# Fitting a minibinder to an elongation factor EFG domain

A methionine on a loop marks this site on the target, an elongation factor EFG domain-containing protein, of which the sequence below may be one domain. The binder is a 64-residue helical minibinder.

Target: MVSACVSRCMLKALKLAGGQLLEPLMSLEITLGEEHLSPVLADLAQRRGAIHDVQTRHDNKVVLASVPLAEMMGYSTVLRTLTSGNGTFSLQLSSYEAMSSQDQNTLLRKMGGLA

Starting binder: PSRAVRRAVRLARRFVRLRRRGGSARRLRRTVNQMARIVVNTDDDDAAAMRRVLPKILAQAPNQ

Computed backbone of the complex, before any changes:
Amino acid sequence: MVSACVSRCMLKALKLAGGQLLEPLMSLEITLGEEHLSPVLADLAQRRGAIHDVQTRHDNKVVLASVPLAEMMGYSTVLRTLTSGNGTFSLQLSSYEAMSSQDQNTLLRKMGGLA
Amino acid sequence: PSRAVRRAVRLARRFVRLRRRGGSARRLRRTVNQMARIVVNTDDDDAAAMRRVLPKILAQAPNQ
């Protein structure tokens, strides 16, 4: 449980210092059949994903992307649904990146209920 | 909260502590990767709970 006092103090410090919040950015590698490529790419775009490469490996496509961790909750089920059970993926930390001002303001509002 | 949500929260708090203390990149990566394995495999209820909680814990101001 996050106390309102802690949230207000953090918001105040960020405004005074002009600082940014960071979030973990994950490196994502997806192996799938070509017939599933389009819906998987569309879904990644909705998750603030950046597509870095699409490779052909044997009979499959391999998508290399980065996606914020916050967008990955429950992803195993979503990918399985989009690929009819045939897609697999791996995930690892890539970097810790600054949030956009819009995303940062949204998160800070949720933390303290400040408007 | 479920055991998965509680474990993800513990890992998120450990990550923040390690980052603030200048923990090794290897240890930071391992901690996030452990958390990510939990996060991607959750059901809808746990995913909703994690969306409410984890971003708040994981967010940090840049060091000056």
């Amino acid at each position: 449980m996050v106390s309102a006092c802690v949230s207000r103090c953090m918001l105040k410090a960020l405004k005074l210092a002009g600082g940014q919040l960071l979030e973990p950015l994950m490196s994502l590698e997806i192996t799938l059949g070509e017939e599933h490529l389009s819906p998987v790419l569309a879904d990644l775009a909705q998750r603030r994903g950046a597509i870095h490469d699409v490779q052909t490996r044997h009979d499959n496509k391999v998508v290399l992307a980065s996606v914020p961790l916050a967008e990955m909750m429950g992803y195993s089920t979503v990918l399985r649904t989009l690929t009819s059970g045939n897609g697999t993926f791996s995930l690892q930390l890539s970097s810790y990146e600054a949030m956009s001002s819009q995303d940062q303001n949204t998160l800070l509002r949720k933390m303290g209920g400040l408007a | 909260p479920s055991r998965a949500v509680r474990r993800a929260v513990r890992l998120a708090r450990r990550f923040v502590r390690l980052r603030r203390r200048g923990g090794s990149a290897r240890r930071l990566r391992r901690t996030v990767n452990q958390m990510a394995r939990i996060v991607v495999n959750t059901d809808d209820d746990d995913a909703a709970a994690m969306r409410r909680v984890l971003p708040k814990i994981l967010a940090q101001a840049p060091n000056q």

All structures and outcomes here come from comparing computer predictions, and none is measured. Each mutant is made from and judged against the reference, the best design so far. Residues belong to the binder unless marked as the target's.

## Helices 2 and 3 and the tail

What does V32T/R51K/A59S do to the starting design?

Result: The mutant is a poorer predicted binder. T32 in helix 2 still meets target M26 and L93, and S59 in helix 3 still meets target L21. K51 stays against target M73 but lacks arginine's hydrogen bond to its backbone, one plausible cost.

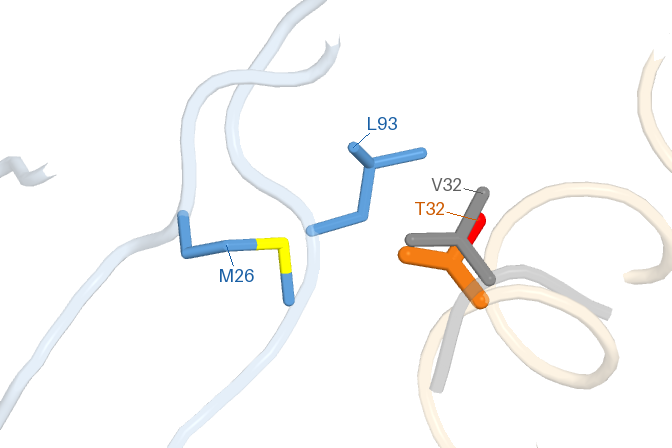
V32T beside target M26 and L93, with the old side chain gray, the new one orange and target residues blue. Only one of the repeated predictions is pictured each time, with dashes for its possible hydrogen bonds; the text counts only contacts that most of the models share.

How does M50L/R52A/Q60E, all in helix 3, fare?

Result: Predicted binding is about the same, so the reference stands. Leucine takes over methionine's contact with target M73, and position 52 has no lasting partner either way. E60 gives up hydrogen bonds to target L22 and Y96, while T42 gains one to the backbone of target G74.

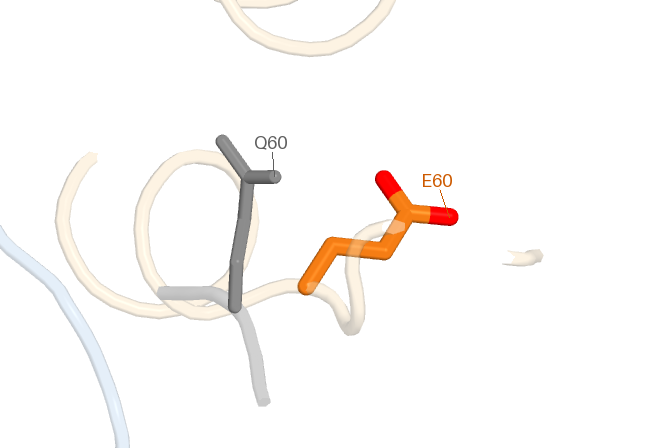
Q60E, with the old binder laid onto the new pose and no target residue near enough to draw.

What comes of V40P/A59E?

Result: It underperforms badly in silico. P40 in helix 2 keeps the backbone hydrogen bonds to target Y75 and S76 but stops packing against target M72 and Y75. Position 59 leaves target L21, and the binder shifts, pulling helix 1 off target Y96.

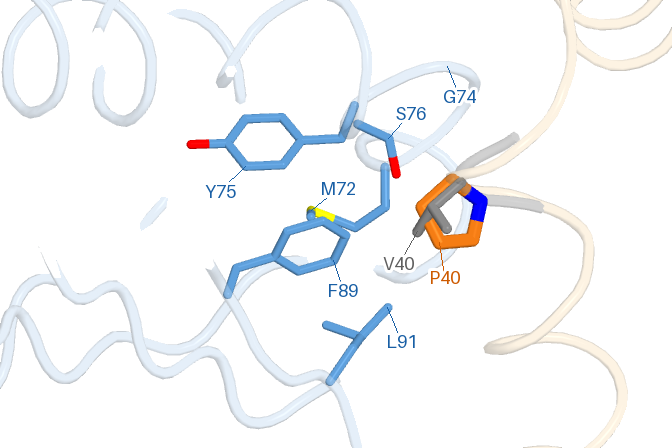
V40P among target M72, Y75, S76 and F89.

What about A61L/Q64I in the tail?

Result: The pair is computed to be roughly neutral. L61 reaches target P24, where alanine only grazed other residues, and position 64 stays free. The binder moves, trading some contacts for others.

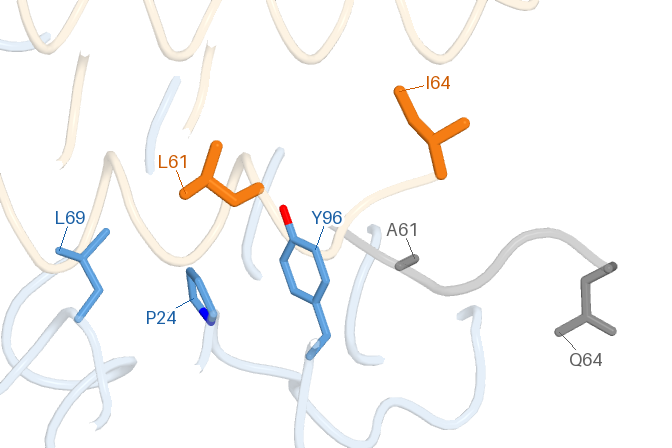
A61L/Q64I with target P24, L69 and Y96, the old binder laid onto the new pose.

How does M50L/K56Q compare?

Result: It is a better predicted binder and becomes the reference. L50 keeps the contact with target M73. Q56, also in helix 3, stays on target M111 but loses lysine's packing and hydrogen bond with target K110. Elsewhere, F15 gains target L93, though the contacts offer no clear explanation for the improvement.

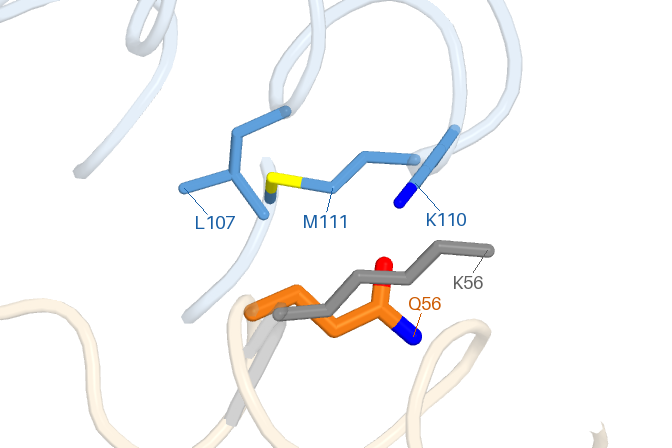
K56Q near target L107, K110 and M111.

## Helix 1 and the surroundings of the target's methionine loop

What is the effect of F15H/R19K/V40A?

Result: The mutant outperforms the reference in silico, and all three mutations are carried forward. In helix 1, H15 loses target L93 but adds a hydrogen bond to target Y96, which K19 now only brushes. A40 stops packing against target Y75, yet retains target F89 and the backbone pairing with target Y75 and S76. Histidine may suit the tyrosine by offering both a ring and a polar partner, but no mutation is tested alone.

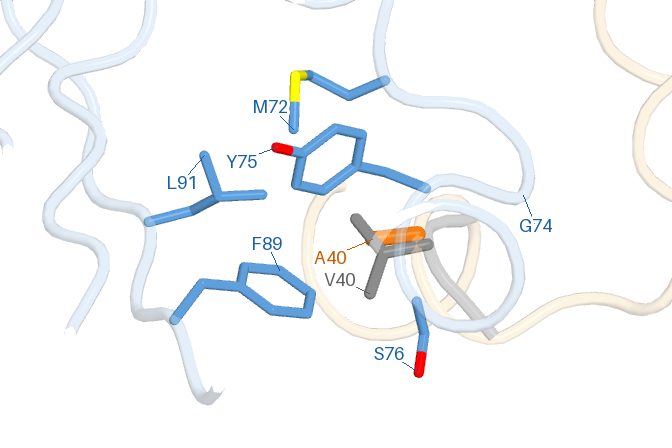
V40A among target M72, Y75, S76 and F89.

Where does A47T/N63H lead?

Result: The combination is computed to be strongly unfavorable. T47 in helix 3 touches target G74 as well as M73, and H63 in the tail keeps target L22. L50 loses target M73 and L58 loses target P24. The branched threonine may crowd the loop.

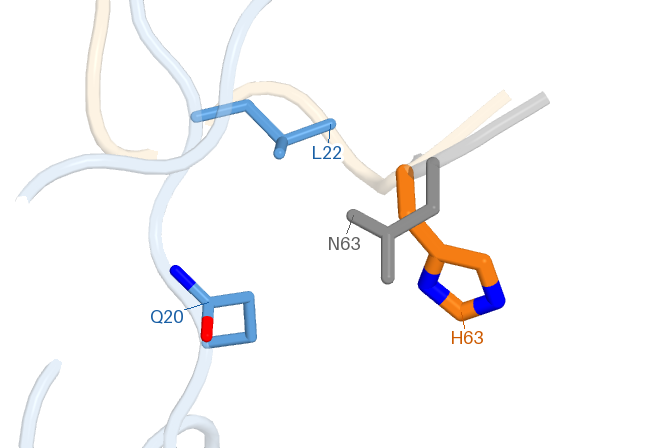
N63H beside target Q20 and L22.

What happens with M35W/L58V/N63S?

Result: This is a much poorer predicted binder. W35 in helix 2 rests on target L69, which methionine only skimmed. Position 58 in helix 3 swaps target P24 for L21, and S63 lets go of target L22. The binder shifts, separating H15 from target Y96.

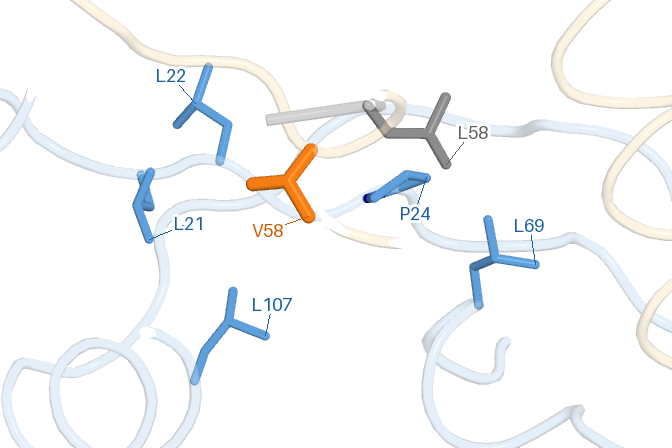
L58V with target L21, L22 and P24.

How does R29Y/A40D, in helix 2, perform?

Result: It underperforms severely in silico. In the reference, R29 lies against target L93 and A40 against target F89, but the mutant cannot be placed reliably, so its contacts are unknown. A short, charged aspartate could be costly beside that nonpolar ring, although R29Y may also contribute.

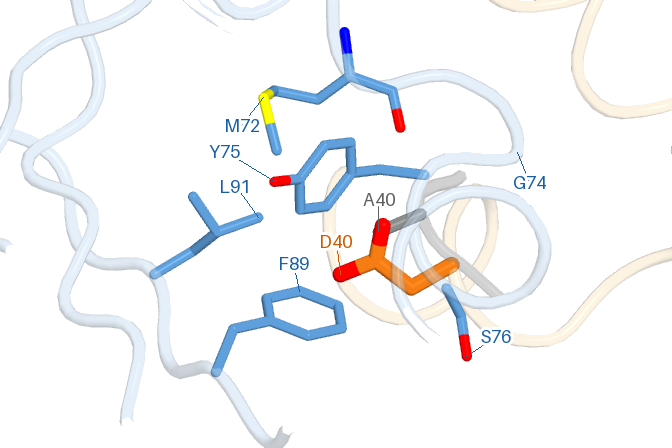
A40D near target Y75, S76 and F89, with the mutant laid onto the earlier design's pose.

And R29I/A47L?

Result: Predicted binding is far poorer. I29 nearly loses target L93. L47 remains on target M73, but R51 no longer hydrogen-bonds to that residue's backbone. Both enlargements of A47 thus accompany large setbacks, suggesting limited room, though neither is isolated.

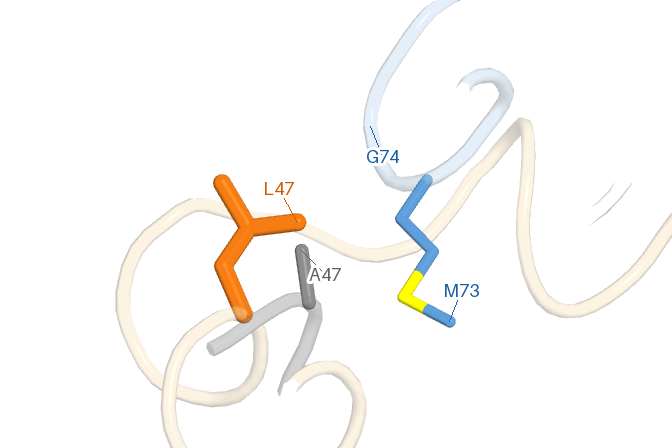
A47L beside target M73 and G74.

## The patches around target F89 and M111

What does A40T/Q56K change?

Result: The pair is computed to be unfavorable. T40 keeps alanine's contacts and adds target M72, while lysine at 56 holds target M111 but loses target L107. Added packing at 40 does not ensure a better design.

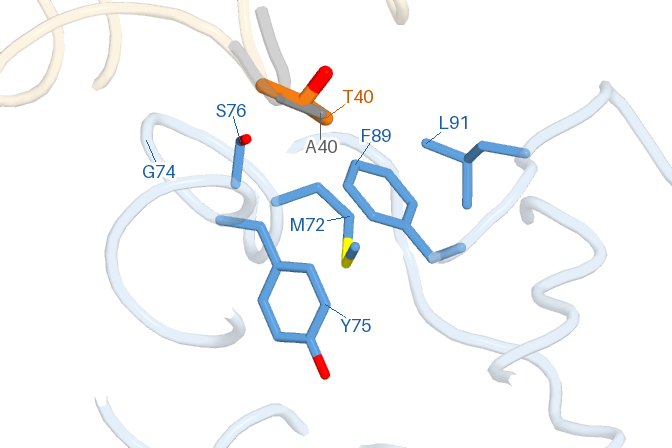
A40T among target M72, Y75, S76 and F89.

What if H15F/A40V/Q56K restores three starting residues?

Result: The mutant underperforms in silico. V40 adds target M72 and K56 regains target K110, but F15 cannot make histidine's hydrogen bond to target Y96, and A36 leaves target L91. This mutant and the previous one share K56 and a branched residue at 40, so either feature could matter.

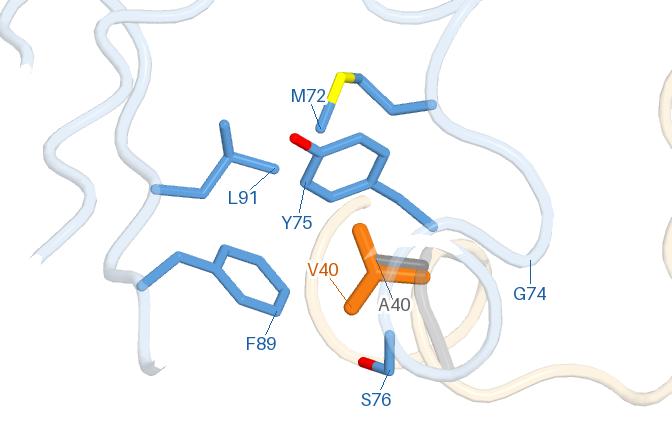
A40V among target M72, Y75, S76 and F89.

## The surface around target L69 and M73

How does K19W/L54Y turn out?

Result: It is a poorer predicted binder. W19 finds no stable partner. Position 54 in helix 3 leaves target M73, with tyrosine hydrogen-bonding to target E23 and lying against target P24, L69 and A70. The binder moves, and H15, V32 and A36 lose packing, which may outweigh the gains.

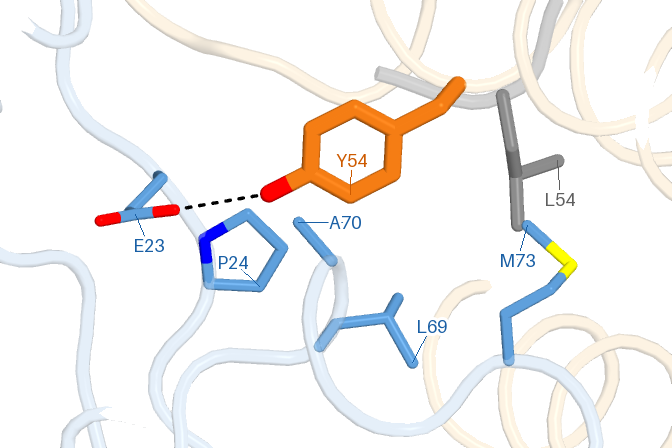
L54Y with target E23, P24, L69, A70 and M73.

What follows from L50Y/P55N in helix 3?

Result: The computed effect is highly unfavorable. Y50 loses target M73, and N55 meets target A70, whereas proline grazed target L107. In the shifted pose, L54 also loses target M73 and R51 its hydrogen bond there, so the hold on this methionine appears to loosen.

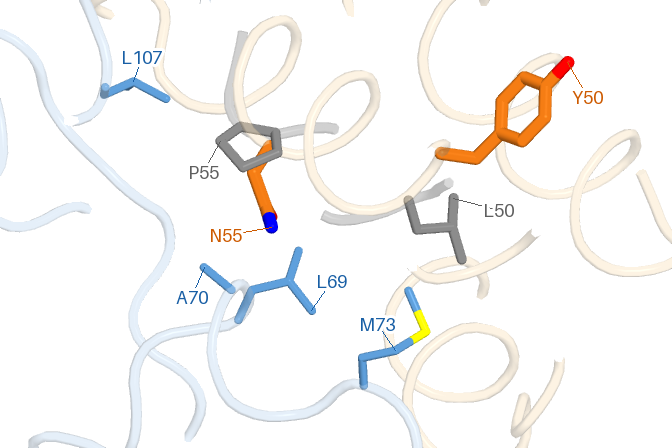
L50Y/P55N with target L69, A70, M73 and L107.

What does A40K/P55W bring?

Result: It performs about equally in silico and is not kept. K40 preserves the backbone pairing and the contact with target F89, so position 40 need not be small or uncharged. W55 spreads across target S7, L21, L107, L108 and M111, but the binder shifts and H15, V32 and A47 lose packing, perhaps cancelling the benefit.

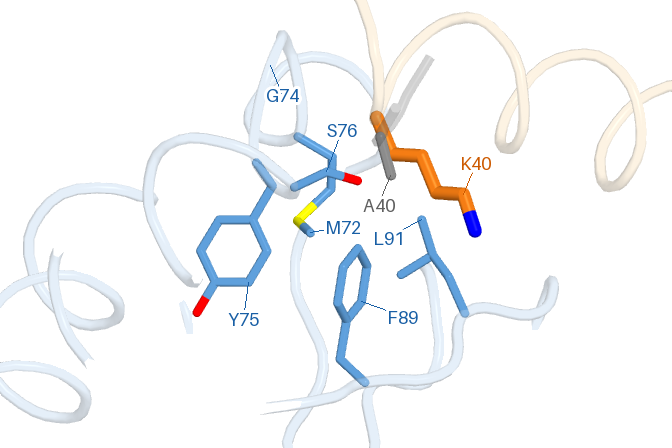
A40K among target M72, Y75, S76 and F89.

How does V39I/Q64N fare?

Result: It is a better predicted binder and becomes the reference. I39 in helix 2 keeps valine's packing on target M73 and backbone hydrogen bond with target G74, and also reaches target L69. L58 loses target P24. Since position 64 still lacks a lasting contact, isoleucine's extra nonpolar reach is a plausible, though unisolated, cause.

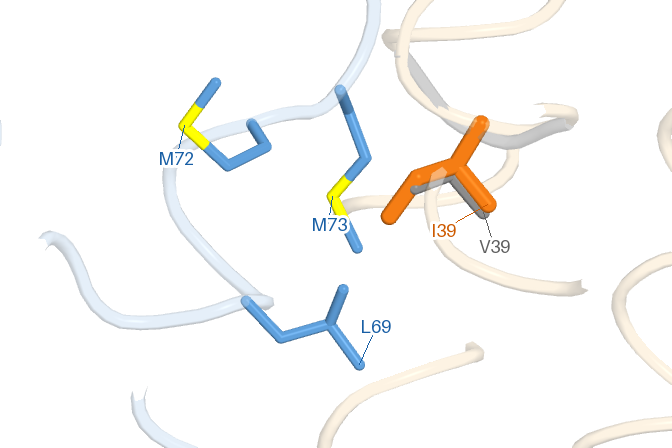
V39I beside target L69, M72 and M73.

## The whole interface

The best design carries F15H/R19K/V39I/V40A/M50L/K56Q/Q64N. It is a far better predicted binder than the start, with a confidently modelled interface.

Final binder: PSRAVRRAVRLARRHVRLKRRGGSARRLRRTVNQMARIIANTDDDDAAALRRVLPQILAQAPNN

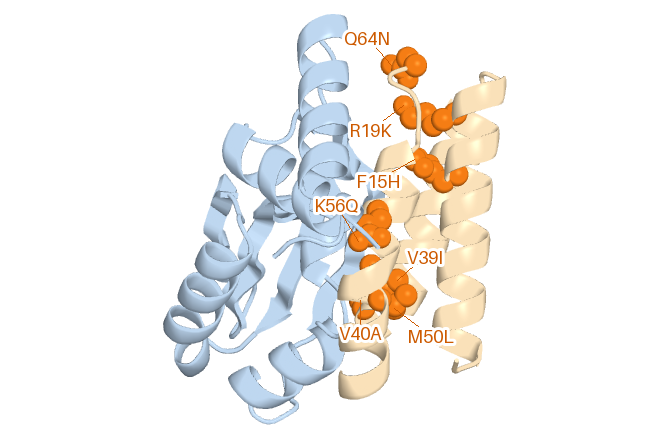
The final complex, with the target pale blue, the binder pale orange and side chains that differ from the start as orange spheres.

What does this target want from a binder?

The predictions favor a nonpolar collar around target M73, formed by I39, a small A47, and L50 and L54, with R51 hydrogen-bonding to the methionine's backbone. The backbone at 39 and 40 pairs with target G74, Y75 and S76. Alanine serves at 40 in the best design, though lysine is tolerated alongside W55.

Along the target's strands, the favored arrangement has R29 and nonpolar V32 against target L93, N33 hydrogen-bonding to its backbone, and A36 on target L91. A polar ring at 15 meets target Y96, and a neutral glutamine at 56 meets target M111.

The predictions disfavor mutants with larger residues at 47, bulky aromatics at 35, 50 or 54, proline or aspartate at 40, or replacements for R29 or R51. Each warning rests on combined mutations. Overall, the predictions favor keeping the existing pose, since no mutant that shifts it comes out ahead.